# Fitting a minibinder to a muconolactone isomerase domain

A phenylalanine on a loop is the landmark of this site, with side chains from two helices of the starting binder gathered around it. The target is a muconolactone isomerase domain-containing protein from Bacteroidota, and the binder is a helical miniprotein of 74 residues.

Target sequence: MKRIHINITTNLTSVPNLDEMVAKEFARGKELADQGIEEILFTKDDFTGAILIFKGVDLEKAKELIATFPLFPYFTNVEYQEVTKHS

Starting binder: SIRAAIERLTDRIERAGAEPDSGFFAGVIALAQAVRRFDAERVRSILRLMFDHYGVEPDDDEIEELVRLFLESN

Predicted structure:
């Protein structure tokens, strides 16, 4: 089944009101999870970002959704790849 | 290590019946930043924020143990 692999790198060192922005990111993440779009989350062990697997959306929709993350202006790189889940 | 502290945080959230969502990584990065600066007050604040979001009600001893664990990992 089709998935979108999303590789996010961030720089949050200079985010104003980071605690408030993190809370907003939580609220947005819950909205996407409640819609069944977020299948898997990985946090990178160097603490620079995350890897997400989205389901039920195409590439263009995934880009739109990522752009709605409150911390998106502080994502220094976002790589998208269409992938197929075999299990 | 800070990874071990994050795993303990994740386990506590999951045992309370919640699951990390995409917002979780932002909390993890914010924790890592606070740990690198040895900022105990900020670590505590972020932990309370994450626990509030996930519906966890830790007591003060639990919070302080986690703060110590995070700061010792640095």
């Amino acid at each position: 089944m089709k998935r979108i692999h999303i590789n996010i790198t961030t720089n949050l060192t200079s985010v104003p009101n980071l605690d408030e922005m993190v809370a907003k990111e939580f609220a947005r993440g819950k909205e996407l999870a409640d819609q069944g779009i977020e299948e898997i989350l990985f946090t990178k062990d160097d603490f620079t970002g995350a890897i997400l697997i989205f389901k039920g959306v195409d590439l263009e929709k995934a880009k739109e959704l990522i752009a709605t993350f409150p911390l998106f202006p502080y994502f220094t790189n976002v790589e998208y790849q269409e992938v197929t889940k075999h299990s | 290590s800070i990874r071990a502290a994050i795993e303990r945080l994740t386990d506590r959230i999951e045992r309370a019946g919640a699951e990390p969502d995409s917002g979780f990584f932002a909390g993890v990065i914010a924790l890592a930043q606070a740990v690198r600066r040895f900022d105990a007050e900020r670590v505590r604040s972020i932990l309370r924020l994450m626990f509030d979001h996930y519906g966890v009600e830790p007591d003060d001893d639990e919070i302080e143990e986690l703060v110590r664990l995070f700061l010792e990992s640095n």

That phenylalanine is target F47. Binder helix 1 touches it, helix 2 runs across the site, and helix 3 lies against the target helix bearing D19 and F26. Every structure and every change in binding here is computed by a model, not measured. Each variant is made from the best design so far, called the template. Residues belong to the binder unless identified as the target's.

## 1. I29→A/H53→A

Briefly, what does I29→A/H53→A do to binding?

Prediction: It impairs it. I29 rests against target L12 and F47, whereas alanine only grazes the leucine. A53 keeps the histidine's contact with target F26 but loses target K30. Lost packing probably explains the decline, though either mutation could be responsible. The template stays.

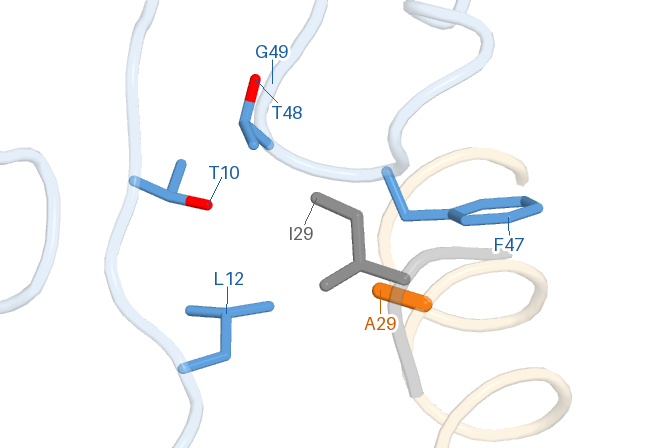
I29→A near target L12 and F47, with the old side chain gray, the new one orange and target residues blue. Each close-up shows one of several predicted models, with close polar atoms joined by dashes; the text follows the consensus of the predictions, so the two can differ.

## 2. F24→M/A32→V/Q33→Y

Is F24→M/A32→V/Q33→Y neutral as far as binding goes?

Prediction: Yes, roughly neutral, and it is not adopted. M24 still meets target L41, and V32 target F47. Y33 trades glutamine's hydrogen bond to the target L12 backbone for packing against target L12, T13 and L18. The gains and losses may cancel.

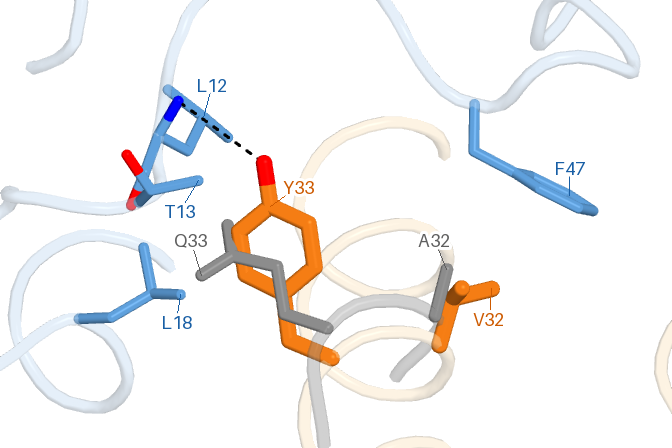
Q33→Y and A32→V with target L12, T13, L18 and F47.

## 3. R36→Y/R42→I

Is binding enhanced by R36→Y/R42→I?

Prediction: No, it is greatly diminished, and the template stands. The model cannot place this variant reliably. In the template, R42 forms a salt bridge with target D19, while R36 only brushes target D46 and F47. Losing the charge pair is a plausible cause, but neither mutation is tested alone.

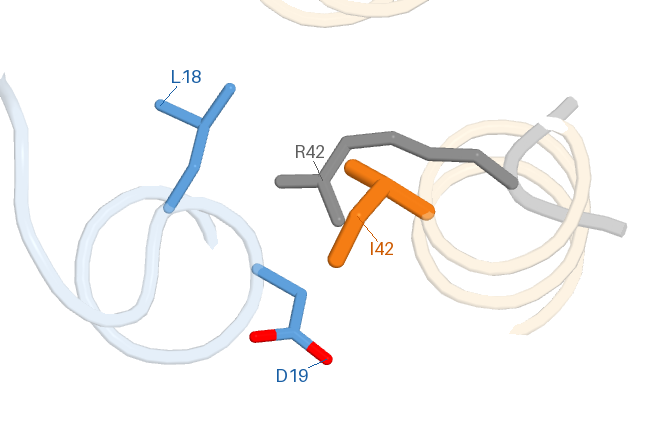
R42→I beside target L18 and D19.

## 4. A30→V

What would you expect A30→V to do to binding strength, if anything?

Prediction: Probably weaken it severely, so alanine stays. A30 touches target L18, and valine reaches target L12 and V22 as well. Along helix 2, however, F24, F25 and A26 lose target L41, F75 and V22, respectively. The larger nonpolar group seems to win local contacts by shifting how the helix sits.

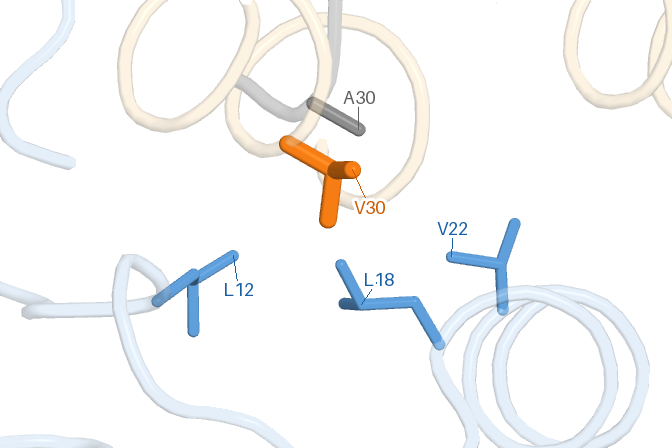
A30→V among target L12, L18 and V22.

## 5. I46→M

How does I46→M compare with the template in affinity?

Prediction: It outperforms the template and replaces it. I46 hardly reaches target D19, whereas methionine lies against both target D19 and V22. Its longer, flexible, unbranched side chain probably spans a gap between helix 3 and the target without disturbing neighboring contacts.

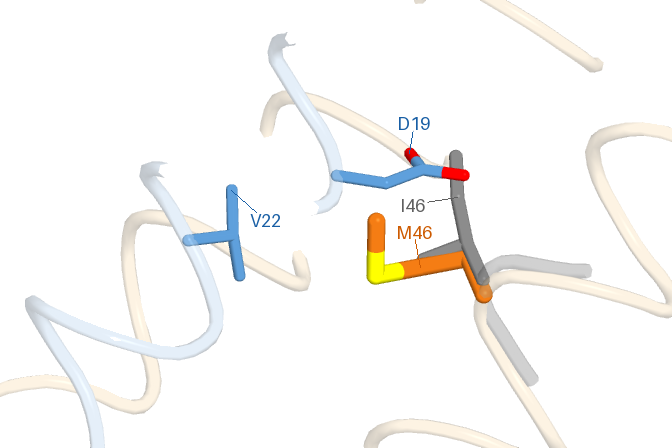
I46→M with target D19 and V22.

## 6. A26→Y

In short, how does A26→Y affect binding?

Prediction: It impairs it greatly, and the template is unchanged. The methyl group of A26 sits against target V22 and E25. With tyrosine, no dependable bound arrangement emerges. Helix 2 likely passes too close to the target here to accommodate an aromatic ring.

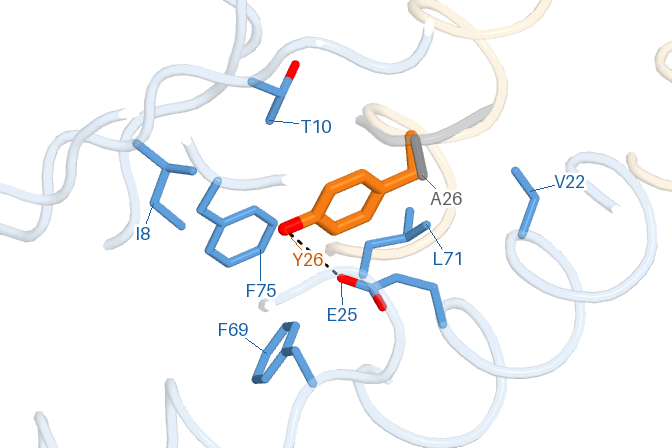
A26→Y with target V22, E25, F69, L71 and F75.

## 7. D21→H/S22→A

Is D21→H/S22→A a neutral change for binding?

Prediction: No, it is beneficial, and both mutations enter the template. D21 contacts only target G29, while histidine adds target F26 and K30. A22 retains the contacts with target E38, L52 and F69, including a hydrogen bond to the glutamate that uses the binder's backbone and so needs no serine. The histidine ring's broader surface may supply the gain, though the pair is not separated.

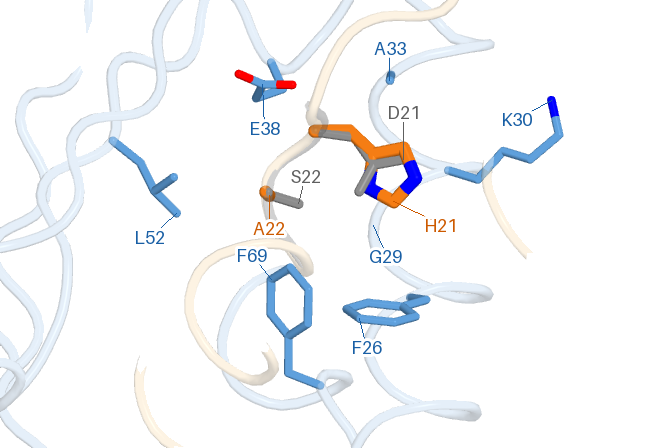
D21→H and S22→A with target F26, G29, K30, E38, L52 and F69.

## 8. A34→L

Does A34→L enhance binding?

Prediction: No, it sharply diminishes it, and the variant is set aside. A34 has no lasting contact with the target, and leucine merely skims target L18. Elsewhere, L49 loses target F26, while F25, I29 and Y54 gain target I8, G49 and F26, respectively. These shifts do not explain so large a drop.

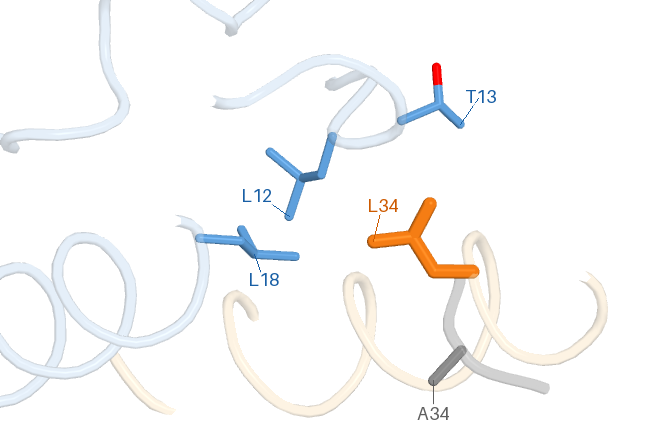
A34→L near target L12, T13 and L18, with the old binder laid onto the new pose.

## 9. R3→Y/V28→Y/L49→M

What, if anything, should R3→Y/V28→Y/L49→M do to binding strength?

Prediction: Probably weaken it drastically, so the template holds. The variant has no convincing modelled position on the target. In the template, R3 pairs with target D45, V28 fits against target T43 and F47, and L49 covers target D19, A23 and F26. A lost salt bridge and crowding by Y28 are both possible causes, but three simultaneous mutations leave the matter open.

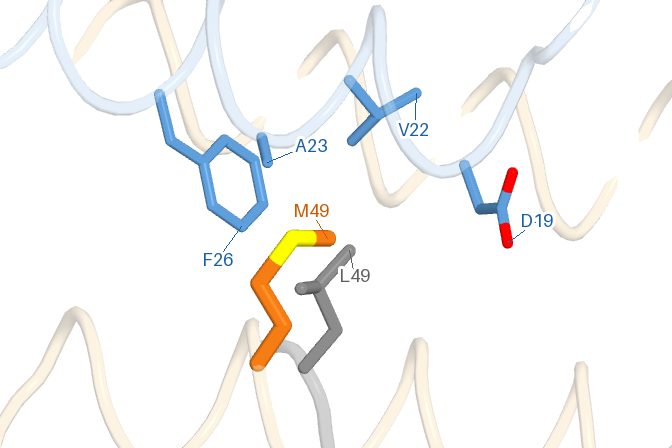
L49→M with target D19, V22, A23 and F26.

## 10. R3→M/V28→P/M46→K

Where does R3→M/V28→P/M46→K stand against the template in affinity?

Prediction: It falls far short and is dropped. The complex is too uncertain to read new contacts from, but chemistry suggests three liabilities. M3 cannot form a salt bridge with target D45. Proline may distort helix 2 where it meets target T43 and F47. K46 puts a charge beside nonpolar target V22, even though target D19 offers a possible partner.

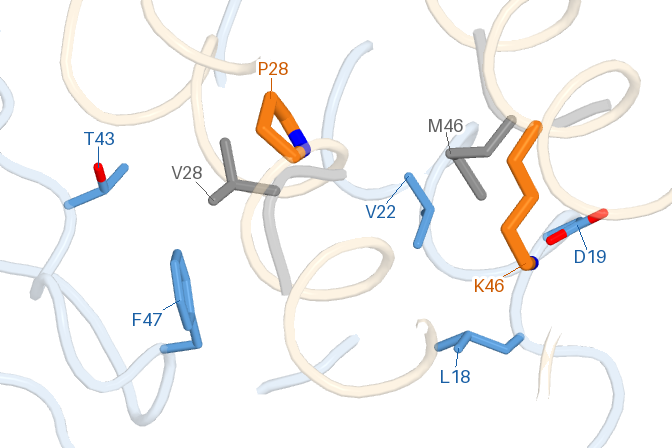
M46→K and V28→P near target D19, V22, T43 and F47, with the variant laid onto the earlier design's pose.

## 11. R3→Q/H53→Q

Briefly, what happens to binding with R3→Q/H53→Q?

Prediction: It is impaired, and neither mutation is kept. Q3 replaces the salt bridge to target D45 with a hydrogen bond to that residue's backbone. Q53 holds target F26 but loses target K30, just as A53 does in variant 1. This hints that the histidine's contact with the lysine matters, although both variants carry a second mutation.

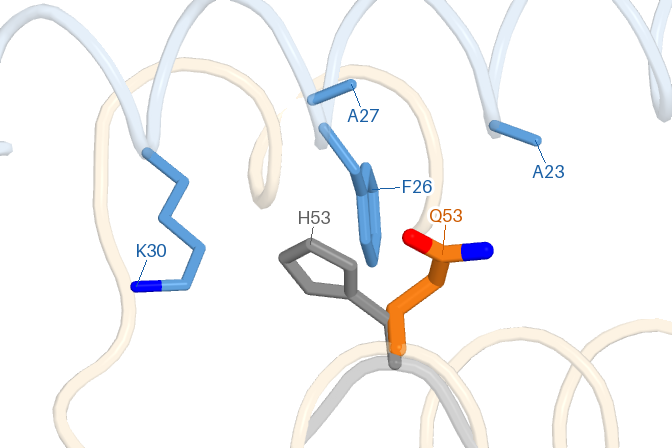
H53→Q with target A23, F26, A27 and K30.

## 12. A30→T

As far as binding goes, is A30→T neutral?

Prediction: Yes, about neutral, and the template keeps alanine. Threonine simply preserves the contact with target L18. It is branched like valine and similar in size, so bulk alone cannot explain variant 4. Its hydroxyl may make the difference, or the mutations adopted since then may.

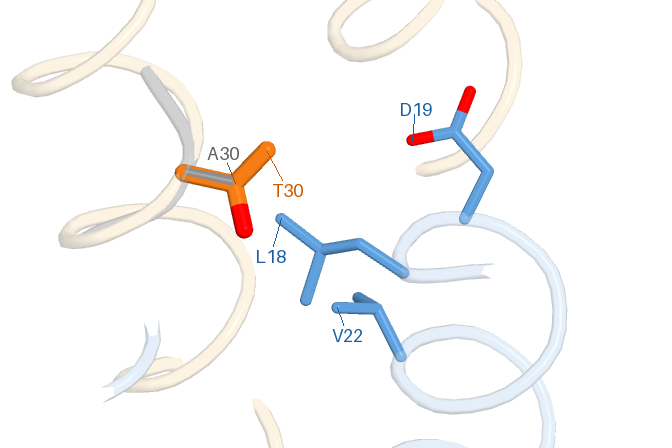
A30→T beside target L18, D19 and V22.

## 13. E19→R/I29→V/A34→L

Is binding to the target enhanced by E19→R/I29→V/A34→L?

Prediction: Yes, it is enhanced, and all three mutations join the template. Neither position 19 nor 34 holds a steady target contact, before or after. V29 keeps target L12 and exchanges target F47 for T48. F25 gains target I8 and T10, and H21 gains a hydrogen bond to the target F26 backbone, while I6, A22 and L49 each give up a partner.

A34→L is costly alone, so context matters. The shorter V29 may let helix 2 settle in a way that tolerates L34, but the charge reversal at position 19 could also contribute.

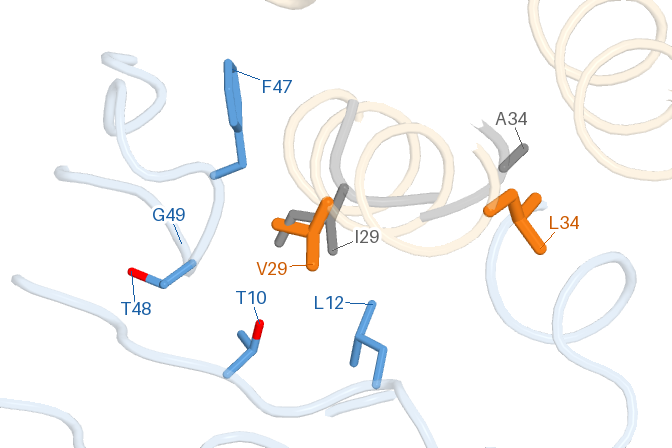
I29→V and A34→L with target T10, L12, F47, T48 and G49.

## 14. F24→L/A26→V

What effect on binding strength would you expect from F24→L/A26→V?

Prediction: Probably a large weakening, so the template remains. L24 still touches target L41. Position 26 extends from target E25 alone to target V22, F26 and L71 too, but H21 loses its hydrogen bond and F25 loses target T10. Together with variant 6, this suggests that bulk at position 26 displaces the helix, although L24 may share the blame.

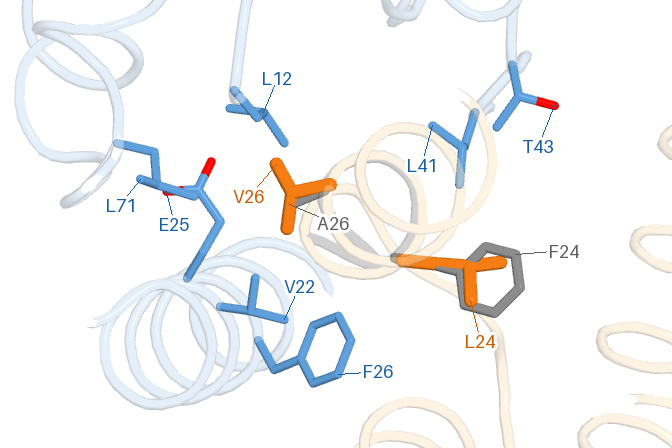
A26→V and F24→L with target V22, E25, F26, L41 and L71.

## 15. I2→L

How does the affinity of I2→L compare with the template's?

Prediction: It matches closely, and isoleucine is retained. Both side chains lean on target F47. They are equal in size and similarly nonpolar, so the position of the branch apparently matters little here.

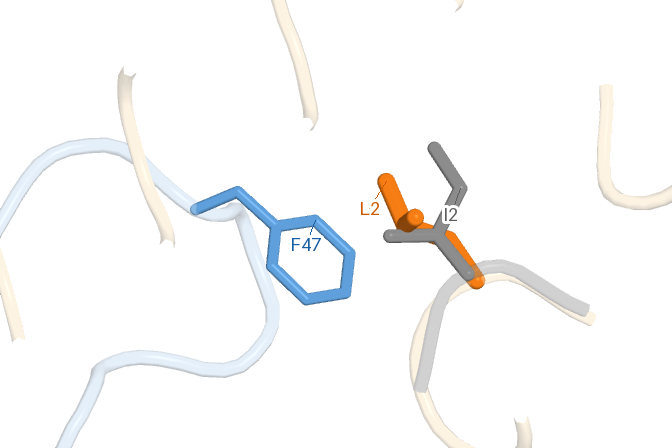
I2→L beside target F47.

## 16. I2→L/R3→Q

In brief, what does I2→L/R3→Q do to binding?

Prediction: Essentially nothing, and the template stays. L2 maintains the contact with target F47. In this template R3 already lacks its salt bridge and only brushes target D45 and F47, as does glutamine, so there is probably little to lose. The hydrogen bond from H21 to target F26 also disappears without evident cost, suggesting that it is dispensable.

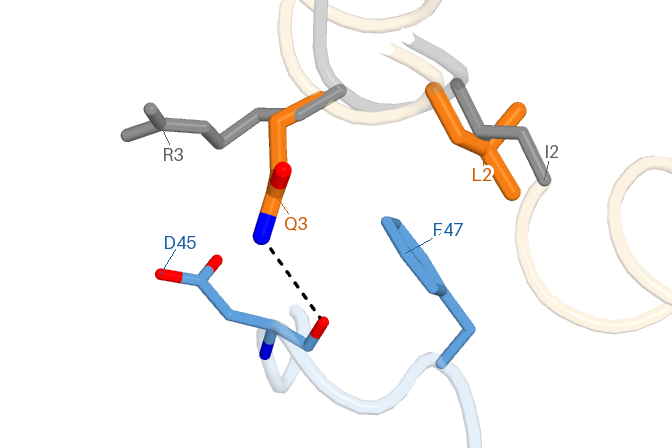
R3→Q and I2→L with target D45 and F47.

## 17. A26→V/L49→D

Is A26→V/L49→D neutral for binding?

Prediction: No, it is strongly detrimental and is discarded. V26 again presses against target V22, E25, F26 and L71, and A22 and F25 lose their packing with target E38 and T10, respectively. D49 abandons leucine's contacts with target D19 and A23, perhaps repelled by the target's aspartate. Both crowding and like charges could contribute.

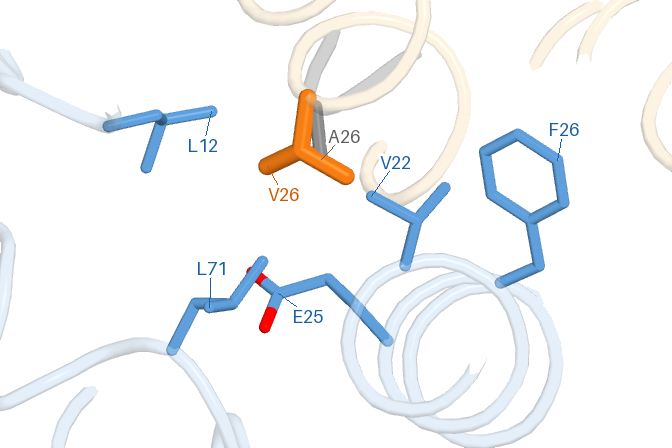
A26→V among target L12, V22, E25, F26 and L71.

## 18. I2→W

Does I2→W enhance binding to the target?

Prediction: No, it diminishes it, and isoleucine stays. Tryptophan still touches target F47, so the contacts do not explain the loss. Since leucine is tolerated, the large, rigid ring may simply fit less well.

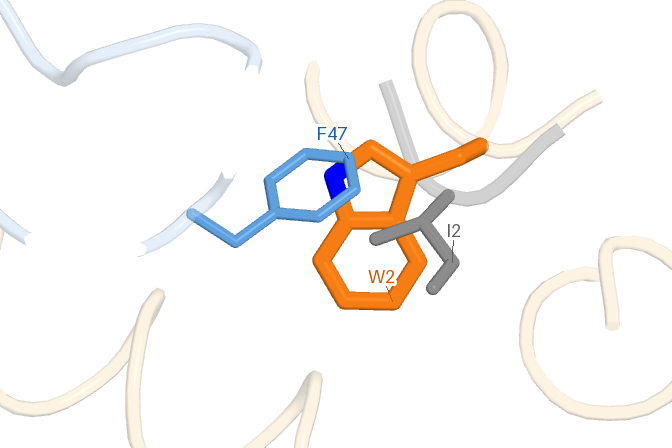
I2→W next to target F47.

## The resulting design

The best design is variant 13, which carries E19→R/D21→H/S22→A/I29→V/A34→L/I46→M relative to the start. It is predicted to bind far better than the starting binder, with a confidently modelled interface.

Final binder: SIRAAIERLTDRIERAGARPHAGFFAGVVALAQLVRRFDAERVRSMLRLMFDHYGVEPDDDEIEELVRLFLESN

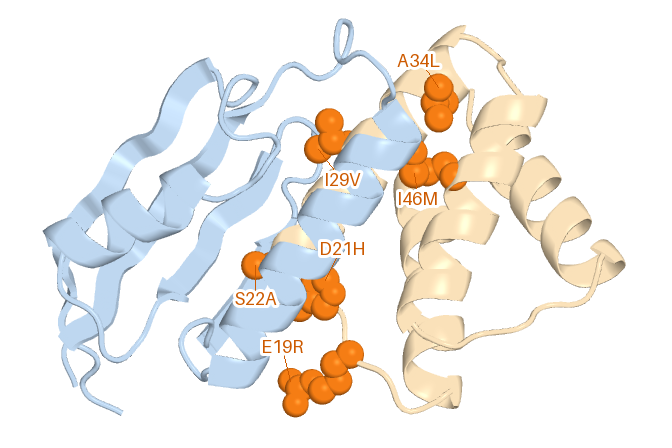
The final complex, with the target pale blue, the binder pale orange and side chains that differ from the start as orange spheres.

## What this target wants

The predictions favor a closely seated, largely nonpolar helix 2. F25 lies among target I8, T10, G49, A50 and F75, flanked by F24 on target L41, V28 on target T43 and V29 on target L12 and T48. A32 and a medium aliphatic residue at position 2 cover target F47. Hydrogen bonds tie the A22 backbone to target E38, and Q33 to the backbone of target L12 and T13.

Along the target helix, the favored design has methionine at 46 reaching target V22, leucine at 49, and S45 hydrogen-bonded to target D19. H21, M50, H53 and Y54 surround target F26, with both histidines also meeting target K30.

The predictions favor alanine at 26 and alanine or threonine at 30. They argue against larger residues at 26, valine at 30, tryptophan at 2 and leucine at 34 introduced alone. Less certainly, because the mutations come in groups, they discourage tyrosine or proline at 28, lysine at 46, aspartate at 49, and replacing R42 or H53. Added contacts appear to help most when they leave helix 2 well seated.